Q: How does a nanobody grip a site that mixes exposed backbone, aromatic rings and charges of both signs? The target is the YdhG-like domain-containing protein of Polymorphobacter multimanifer.

Target sequence: MATTATESSVDAFLESVAPEGRRDDAKQLCAIMADVAQLPPAMWGSAIIGFGSHHYRYASGREGDICRIGFSPRKAANVIYLACDLAPLEAILARLGKHERGAGCLYIKKLKDIDRTALGELLNAAWAAT

Starting nanobody: EVQLQASGGGFVQPGGSLRLSCAASGATFSDLAMGWFRQAPGKEREFVSAIDGLDPPRHYYADSVKGRFTISRDNSKNTVYLQMNSLRAEDTATYYCAWGDIFHGSDGFVYWGQGTQVTVSS

Structure prediction before any mutation:
């Protein structure tokens, strides 16, 4: 059985996040994603707060599931995970504000550095693409 | 055991091009995300580009290389390529290929090859 957590498990995890600025940003990000998804958050593994479920298939035919959108509060940044191709989203990313790109993820040090309208557009597009 | 062999580095003038290759052995290549990271002297290693093993595959680029670099894969040769165009002095670094799982972001890359040097200078 894939791991599924309740909202209370997510709440306990969020309260454990340090420092306070990262925790406050994580709580806001969780609320923003919940509004996009119209679903409660769940823990995906020990450190990823995710919304929805996206089924994927490798070229080999092997399959799995991952959240459609999600994030992980980390020591250096909040890491946003998007289960979609970013190429169609480049115009939105250009307006997003301060972030770094990783493989399948975006790093956001402070939510105050992010355009909230662009973030909403990005998350809605990622949600629709999965 | 997974092994990665990176090649294709060299010396090039600004505006020039290089093509890096990373051949993988020891596991099911078609399930793997492959990535390129680079490290210049005195700097932290940074993400450059990645391609996953999905069908169709997804492509990822750091902002600093978007539009100039193109990643691709050939599963019949267990190889990923990084075409680097319009090279600049700031692209000078050791380039490392890595192998892993895209669903944990850049932290999901746990198997690392030896680096190949790229030097961009006039």
């Amino acid at each position: 059985m894939a791991t599924t957590a309740t909202e209370s498990s997510v709440d306990a995890f969020l309260e454990s996040v340090a420092p306070e600025g990262r925790r406050d940003d994580a709580k806001q990000l969780c609320a923003i994603m919940a509004d996009v998804a119209q679903l409660p958050p769940a823990m995906w593994g020990s450190a990823i707060i995710g919304f929805g479920s996206h089924h994927y298939r490798y070229a080999s035919g092997r399959e799995g599931d991952i959240c459609r959108i999600g994030f992980s509060p980390r020591k250096a940044a909040n890491v946003i995970y998007l289960a979609c191709d970013l190429a169609p989203l480049e115009a939105i990313l250009a307006r997003l504000g301060k972030h770094e790109r990783g493989a399948g993820c975006l790093y956001i040090k402070k939510l105050k550095d992010i355009d909230r309208t662009a973030l909403g557009e990005l998350l809605n597009a990622a949600w629709a693409a999965t | 055991e997974v092994q990665l062999q990176a090649s294709g580095g060299g010396f090039v003038q600004p505006g020039g091009s290089l093509r890096l290759s990373c051949a993988a052995s020891g596991a099911t290549f078609s399930d793997l995300a492959m990535g390129w990271f680079r490290q210049a002297p005195g700097k932290e290693r940074e993400f450059v580009s990645a391609i996953d093993g999905l069908d169709p595959p997804r492509h990822y680029y750091a902002d600093s290389v978007k539009g100039r670099f193109t990643i691709s894969r050939d599963n019949s040769k267990n190889t990923v390529y990084l075409q680097m165009n319009s090279l600049r002095a700031e692209d000078t670094a050791t380039y490392y290929c890595a192998w892993g799982d895209i669903f944990h972001g850049s932290d999901g890359f746990v198997y690392w090859g030896q680096g190949t040097q790229v030097t961009v200078s006039s």

A: It needs hydrogen bonds, nonpolar packing and complementary charges, each in the right place. All structures and binding changes here are predictions, not measurements. Numbering runs sequentially along each chain rather than by an antibody scheme. Each mutant is compared with the reference, the best design so far.

Q: Is R58→K, in CDR2, likely to make the binder stickier?

A: No, likely far less sticky. The arginine hydrogen-bonds to the backbone of target A83 and lies against target A83, C84 and D85. With lysine, no reliable pose emerges. The charge is retained, so arginine's reach and flat guanidinium group probably matter.

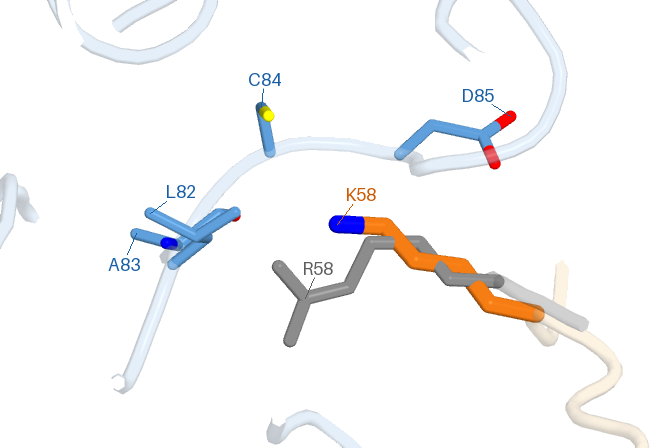
R58→K beside target L82, A83, C84 and D85, with the old side chain gray, the new one orange and target residues blue. Here and below, any dashes link polar atoms that lie close in one sampled model; the text follows the consensus of the predictions, so the two can differ.

Q: Is D107→E, in CDR3, expected to enhance or reduce affinity?

A: It is expected to enhance it, and this mutant becomes the reference. Glutamate keeps aspartate's salt bridge with target R74 and adds a hydrogen bond to target Y107, plausibly because it reaches one carbon farther. Binder R58 also gains a hydrogen bond to the backbone of target C84.

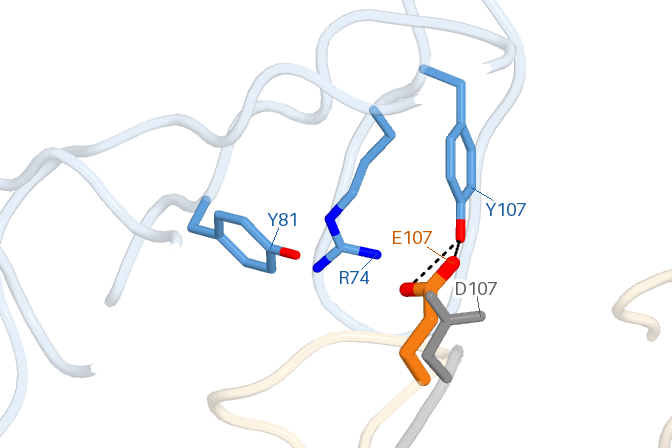
D107→E with target R74, Y81 and Y107.

Q: Weaker or stronger: the binder with R58→L?

A: Much weaker, by prediction. Leucine's side chain cannot replace arginine's hydrogen bonds to the backbone of target A83 and C84. That may explain the loss, though the mutant cannot be placed with confidence.

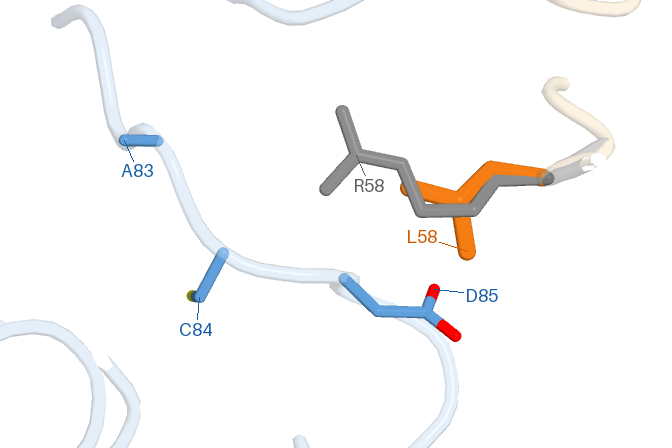
R58→L overlaid on the reference pose, near target A83, C84 and D85.

Q: In which direction does E107→Y push binding?

A: Steeply downward in the prediction. The glutamate pairs with target R74 and hydrogen-bonds to target Y107, while the mutant has no dependable pose. Trading a flexible acid for a bulky neutral ring presumably disrupts both contacts.

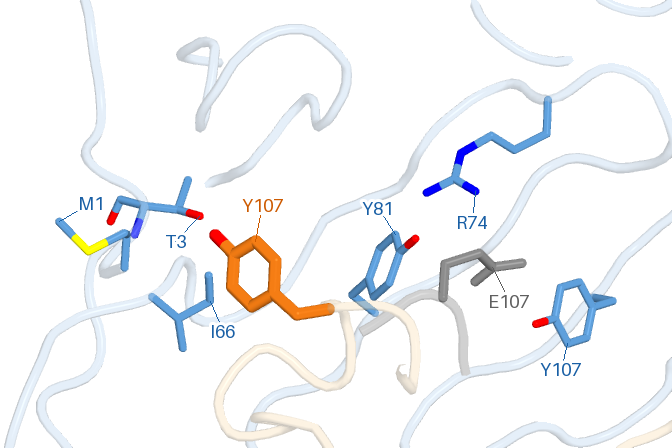
E107→Y overlaid on the reference pose, with target M1, T3, I66, R74, Y81 and Y107.

Q: Does the G53→A mutant bind more tightly than the reference?

A: Yes, it is predicted to bind more tightly, and the new reference carries both G53→A and D107→E. This CDR2 position keeps its backbone-to-backbone hydrogen bond with target A59, and the added methyl rests against target Y58. The gain probably comes from that packing, perhaps helped by a stiffer loop.

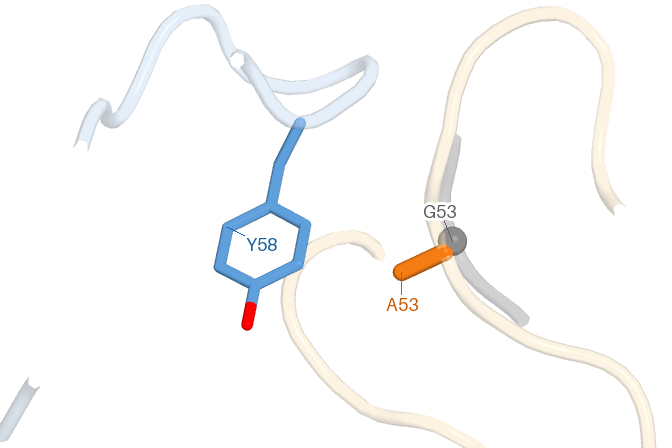
G53→A beside target Y58.

Q: Is G105→L, in CDR3, likely to make the binder stickier?

A: No, likely much less sticky. Glycine only grazes target Y81, A103 and C105, whereas leucine packs against target I48, I66 and Y81, and binder D101 gains a salt bridge with target R62. However, binder I102 loses target G104, and binder H104 loses its hydrogen bond and packing with target T3. The bulk seems to rearrange the loop at a cost the new contacts cannot repay.

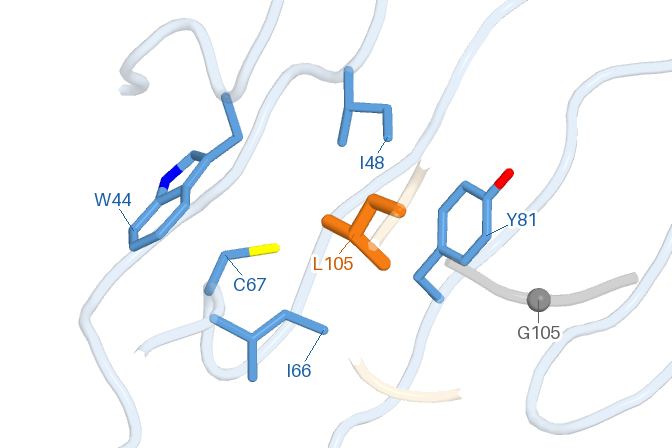
G105→L with target W44, I48, I66, C67 and Y81, the old binder overlaid on the new pose.

Q: Is E107→F expected to be affinity-enhancing or affinity-reducing?

A: Expected to be strongly reducing. In the current reference, the glutamate touches and hydrogen-bonds to target Y107, although its salt bridge no longer appears. Phenylalanine lies against target R74, V79 and Y107 but offers neither charge nor a hydrogen-bonding side chain. Packing alone appears a poor substitute.

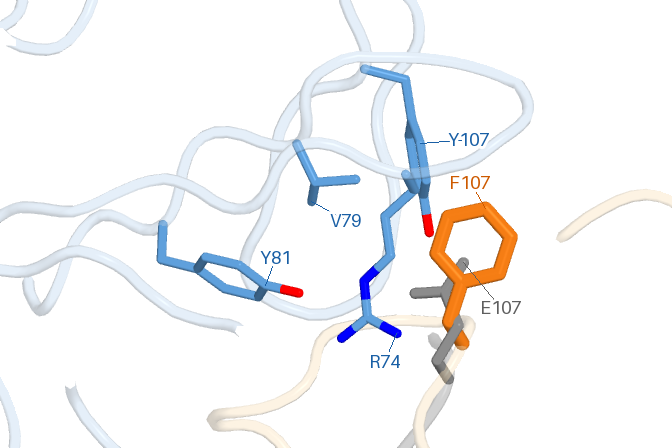
E107→F among target R74, V79, Y81 and Y107.

Q: Weaker or stronger: the binder with S106→L?

A: Far weaker, as modelled. This CDR3 serine hydrogen-bonds to the backbone of target A103 through both its backbone and its hydroxyl. Leucine instead meets target Y107, through packing and a backbone hydrogen bond. Binder R58 and E107 lose their hydrogen bonds to target C84 and Y107 respectively, and binder D31 leaves target Y58. The serine may therefore help align the wider interface.

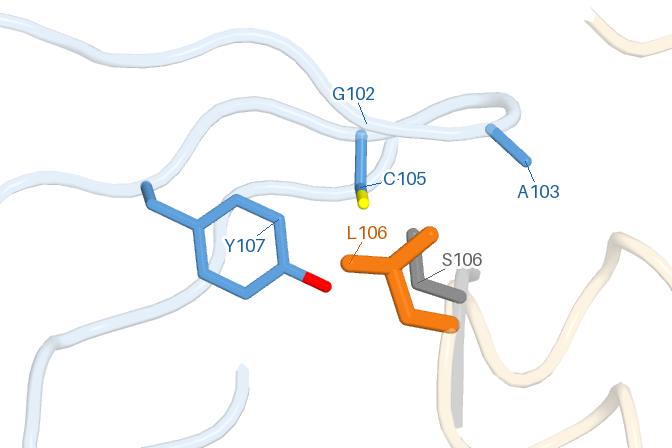
S106→L with target G102, A103, C105 and Y107.

Q: In which direction does D55→G, in CDR2, push binding?

A: Downward, according to the prediction. Aspartate rests on target A59, while glycine makes no lasting contact. Binder A50 gains packing with target A103 and binder S106 a hydrogen bond to target Y107, but binder H104 loses its packing with target T3. Lost contact and a floppier loop could outweigh the gains.

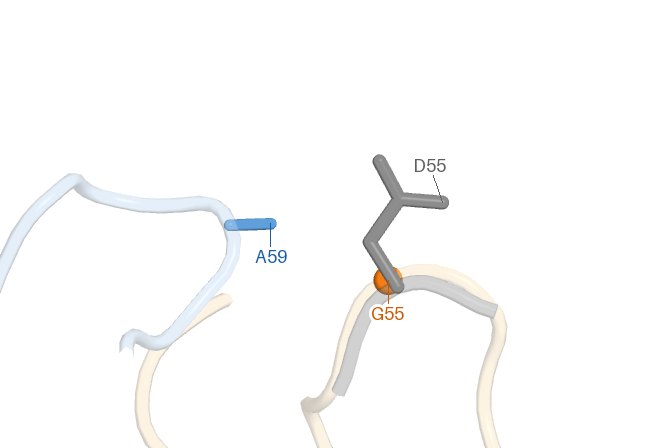
D55→G beside target A59.

Q: Does the D31→Q mutant bind more tightly than the reference?

A: No, predicted binding is far weaker. This CDR1 aspartate forms a salt bridge with target R62, hydrogen-bonds to target S60 and packs against target Y58 and R62. Glutamine yields no trustworthy pose. It is polar but longer and neutral, which suggests that polarity alone is insufficient.

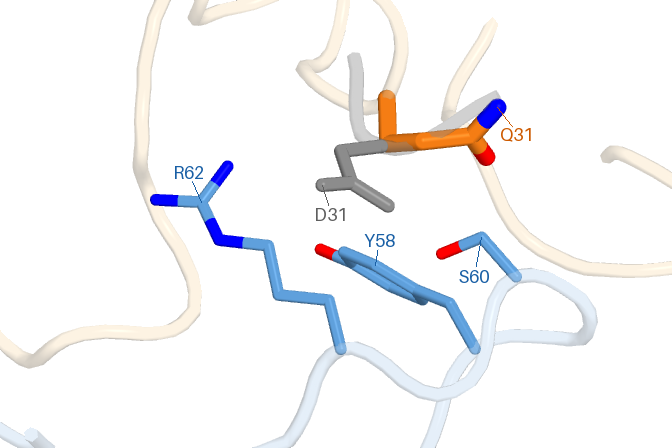
D31→Q with target Y58, S60 and R62.

Q: Is S106→I likely to make the binder stickier?

A: No, likely far less sticky. Serine's hydrogen bonds to target A103 disappear, and isoleucine finds no stable partner. Binder D31 and I102 lose their packing with target Y58 and G104 respectively, and binder E107 its hydrogen bond to target Y107. Like leucine, it seems too bulky and greasy for this stretch of backbone.

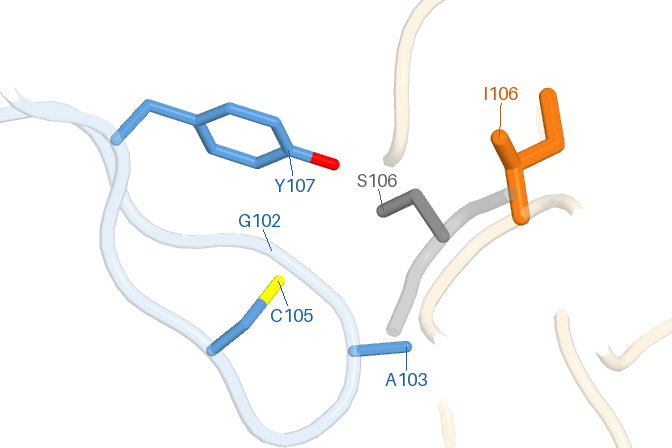
S106→I with target G102, A103, C105 and Y107.

Q: Is A50→E, in CDR2, expected to enhance or reduce affinity?

A: It is expected to reduce it greatly. Alanine just brushes target A103. Glutamate contacts target R62 and forms a salt bridge with it, but the binder sits in a different pose. The original arrangement probably cannot accommodate a long, charged side chain here.

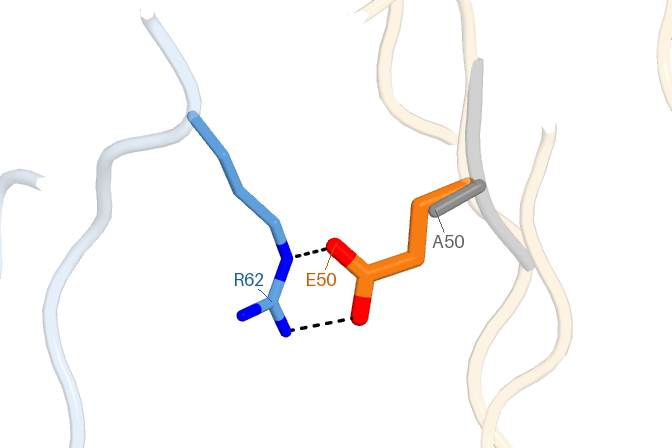
A50→E with target R62, the old binder overlaid on the new pose.

Q: Weaker or stronger: the binder with D31→M?

A: Predicted to be much weaker. Methionine cannot reproduce aspartate's salt bridge with target R62 and is a poor hydrogen-bond partner for target S60. That explanation is an inference, since the mutant's placement is uncertain.

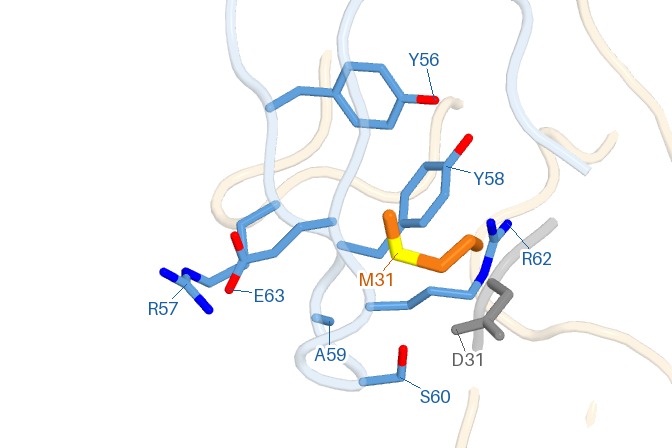
D31→M overlaid on the reference pose, near target Y58, S60, R62 and their neighbors.

Q: In which direction does I102→Y, in CDR3, push binding?

A: Downward, as computed. Isoleucine covers target A103 and G104, while tyrosine lies against target Y58 instead. Binder S106 gains a hydrogen bond to target Y107 but loses its backbone-to-backbone bond with target A103, and binder H104 stops packing against target T3. The larger ring seems to unseat the loop.

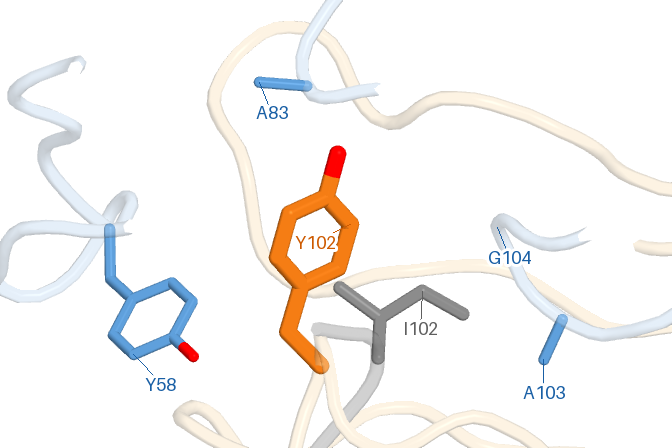
I102→Y with target Y58, A83, A103 and G104.

Q: Does the D31→T mutant bind more tightly than the reference?

A: No, modelled binding is far weaker. Threonine touches target S60 and keeps that hydrogen bond, but loses target Y58 and R62. Binder D101 gains a hydrogen bond to target Y58, binder E107 trades its hydrogen bond to target Y107 for a salt bridge with target R74, and binder I102 leaves target G104. Three neutral replacements fare badly, pointing to aspartate's charge, though its shape may matter too.

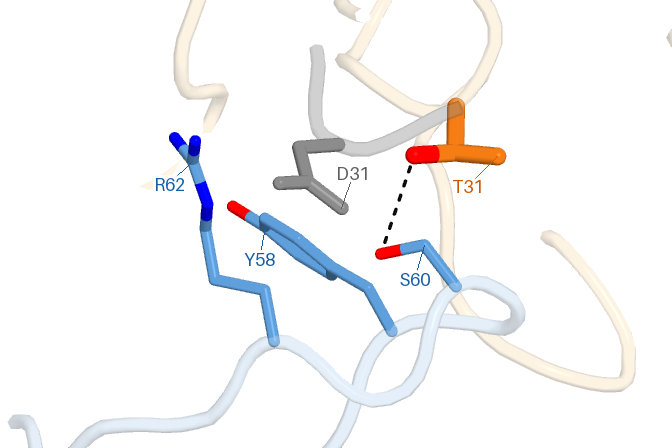
D31→T with target Y58, S60 and R62.

Q: Is H104→Y, in CDR3, likely to make the binder stickier?

A: No, likely about unchanged, so the reference stays. Histidine touches and hydrogen-bonds to target T3. Tyrosine instead settles against the nonpolar target I48 and I66, while binder D31 loses its packing with target Y58. Gains and losses apparently cancel.

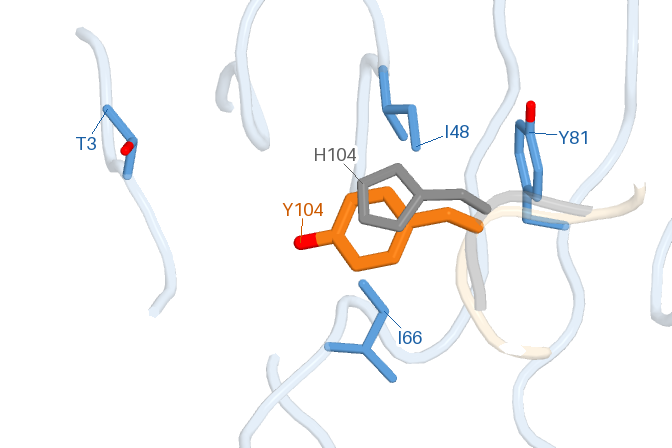
H104→Y with target T3, I48, I66 and Y81.

Q: Which design is best overall?

A: The one carrying G53→A and D107→E. It is predicted to bind far better than the starting nanobody, with moderate confidence in the modelled interface.

Its sequence: EVQLQASGGGFVQPGGSLRLSCAASGATFSDLAMGWFRQAPGKEREFVSAIDALDPPRHYYADSVKGRFTISRDNSKNTVYLQMNSLRAEDTATYYCAWGDIFHGSEGFVYWGQGTQVTVSS

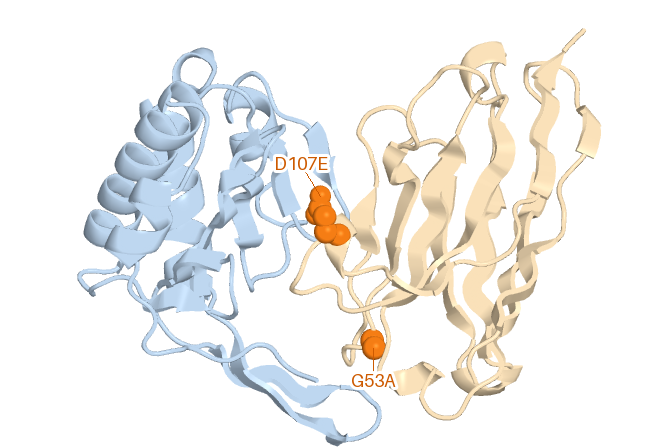
The whole final complex, with the target pale blue, the binder pale orange and the side chains from G53→A and D107→E as orange spheres.

Q: What does this target want from a binder?

A: The predictions favor precisely placed polar groups on the binder: aspartate at 31 for target S60 and R62, arginine at 58 for the backbone of target A83 and C84, serine at 106 for the backbone of target A103, and glutamate at 107 for target Y107, near target R74.

Around these, they favor modest packing, with binder A53 on target Y58, binder D55 on target A59 and binder I102 over target A103 and G104. Binder positions 50 and 105 seem best kept small, while 104 accepts histidine or tyrosine. Binder F47, L54, Y60, F103 and F109 add packing, and binder D63 and K66 pair with target R101 and E90 respectively, but no mutant tests them.

The predictions argue against neutralizing either acid at binder 31 or 107, replacing the binder's R58 even with lysine, or putting hydrophobic bulk at its positions 105 and 106. They favor small additions that gain a contact while preserving the existing hydrogen bonds to the target's backbone.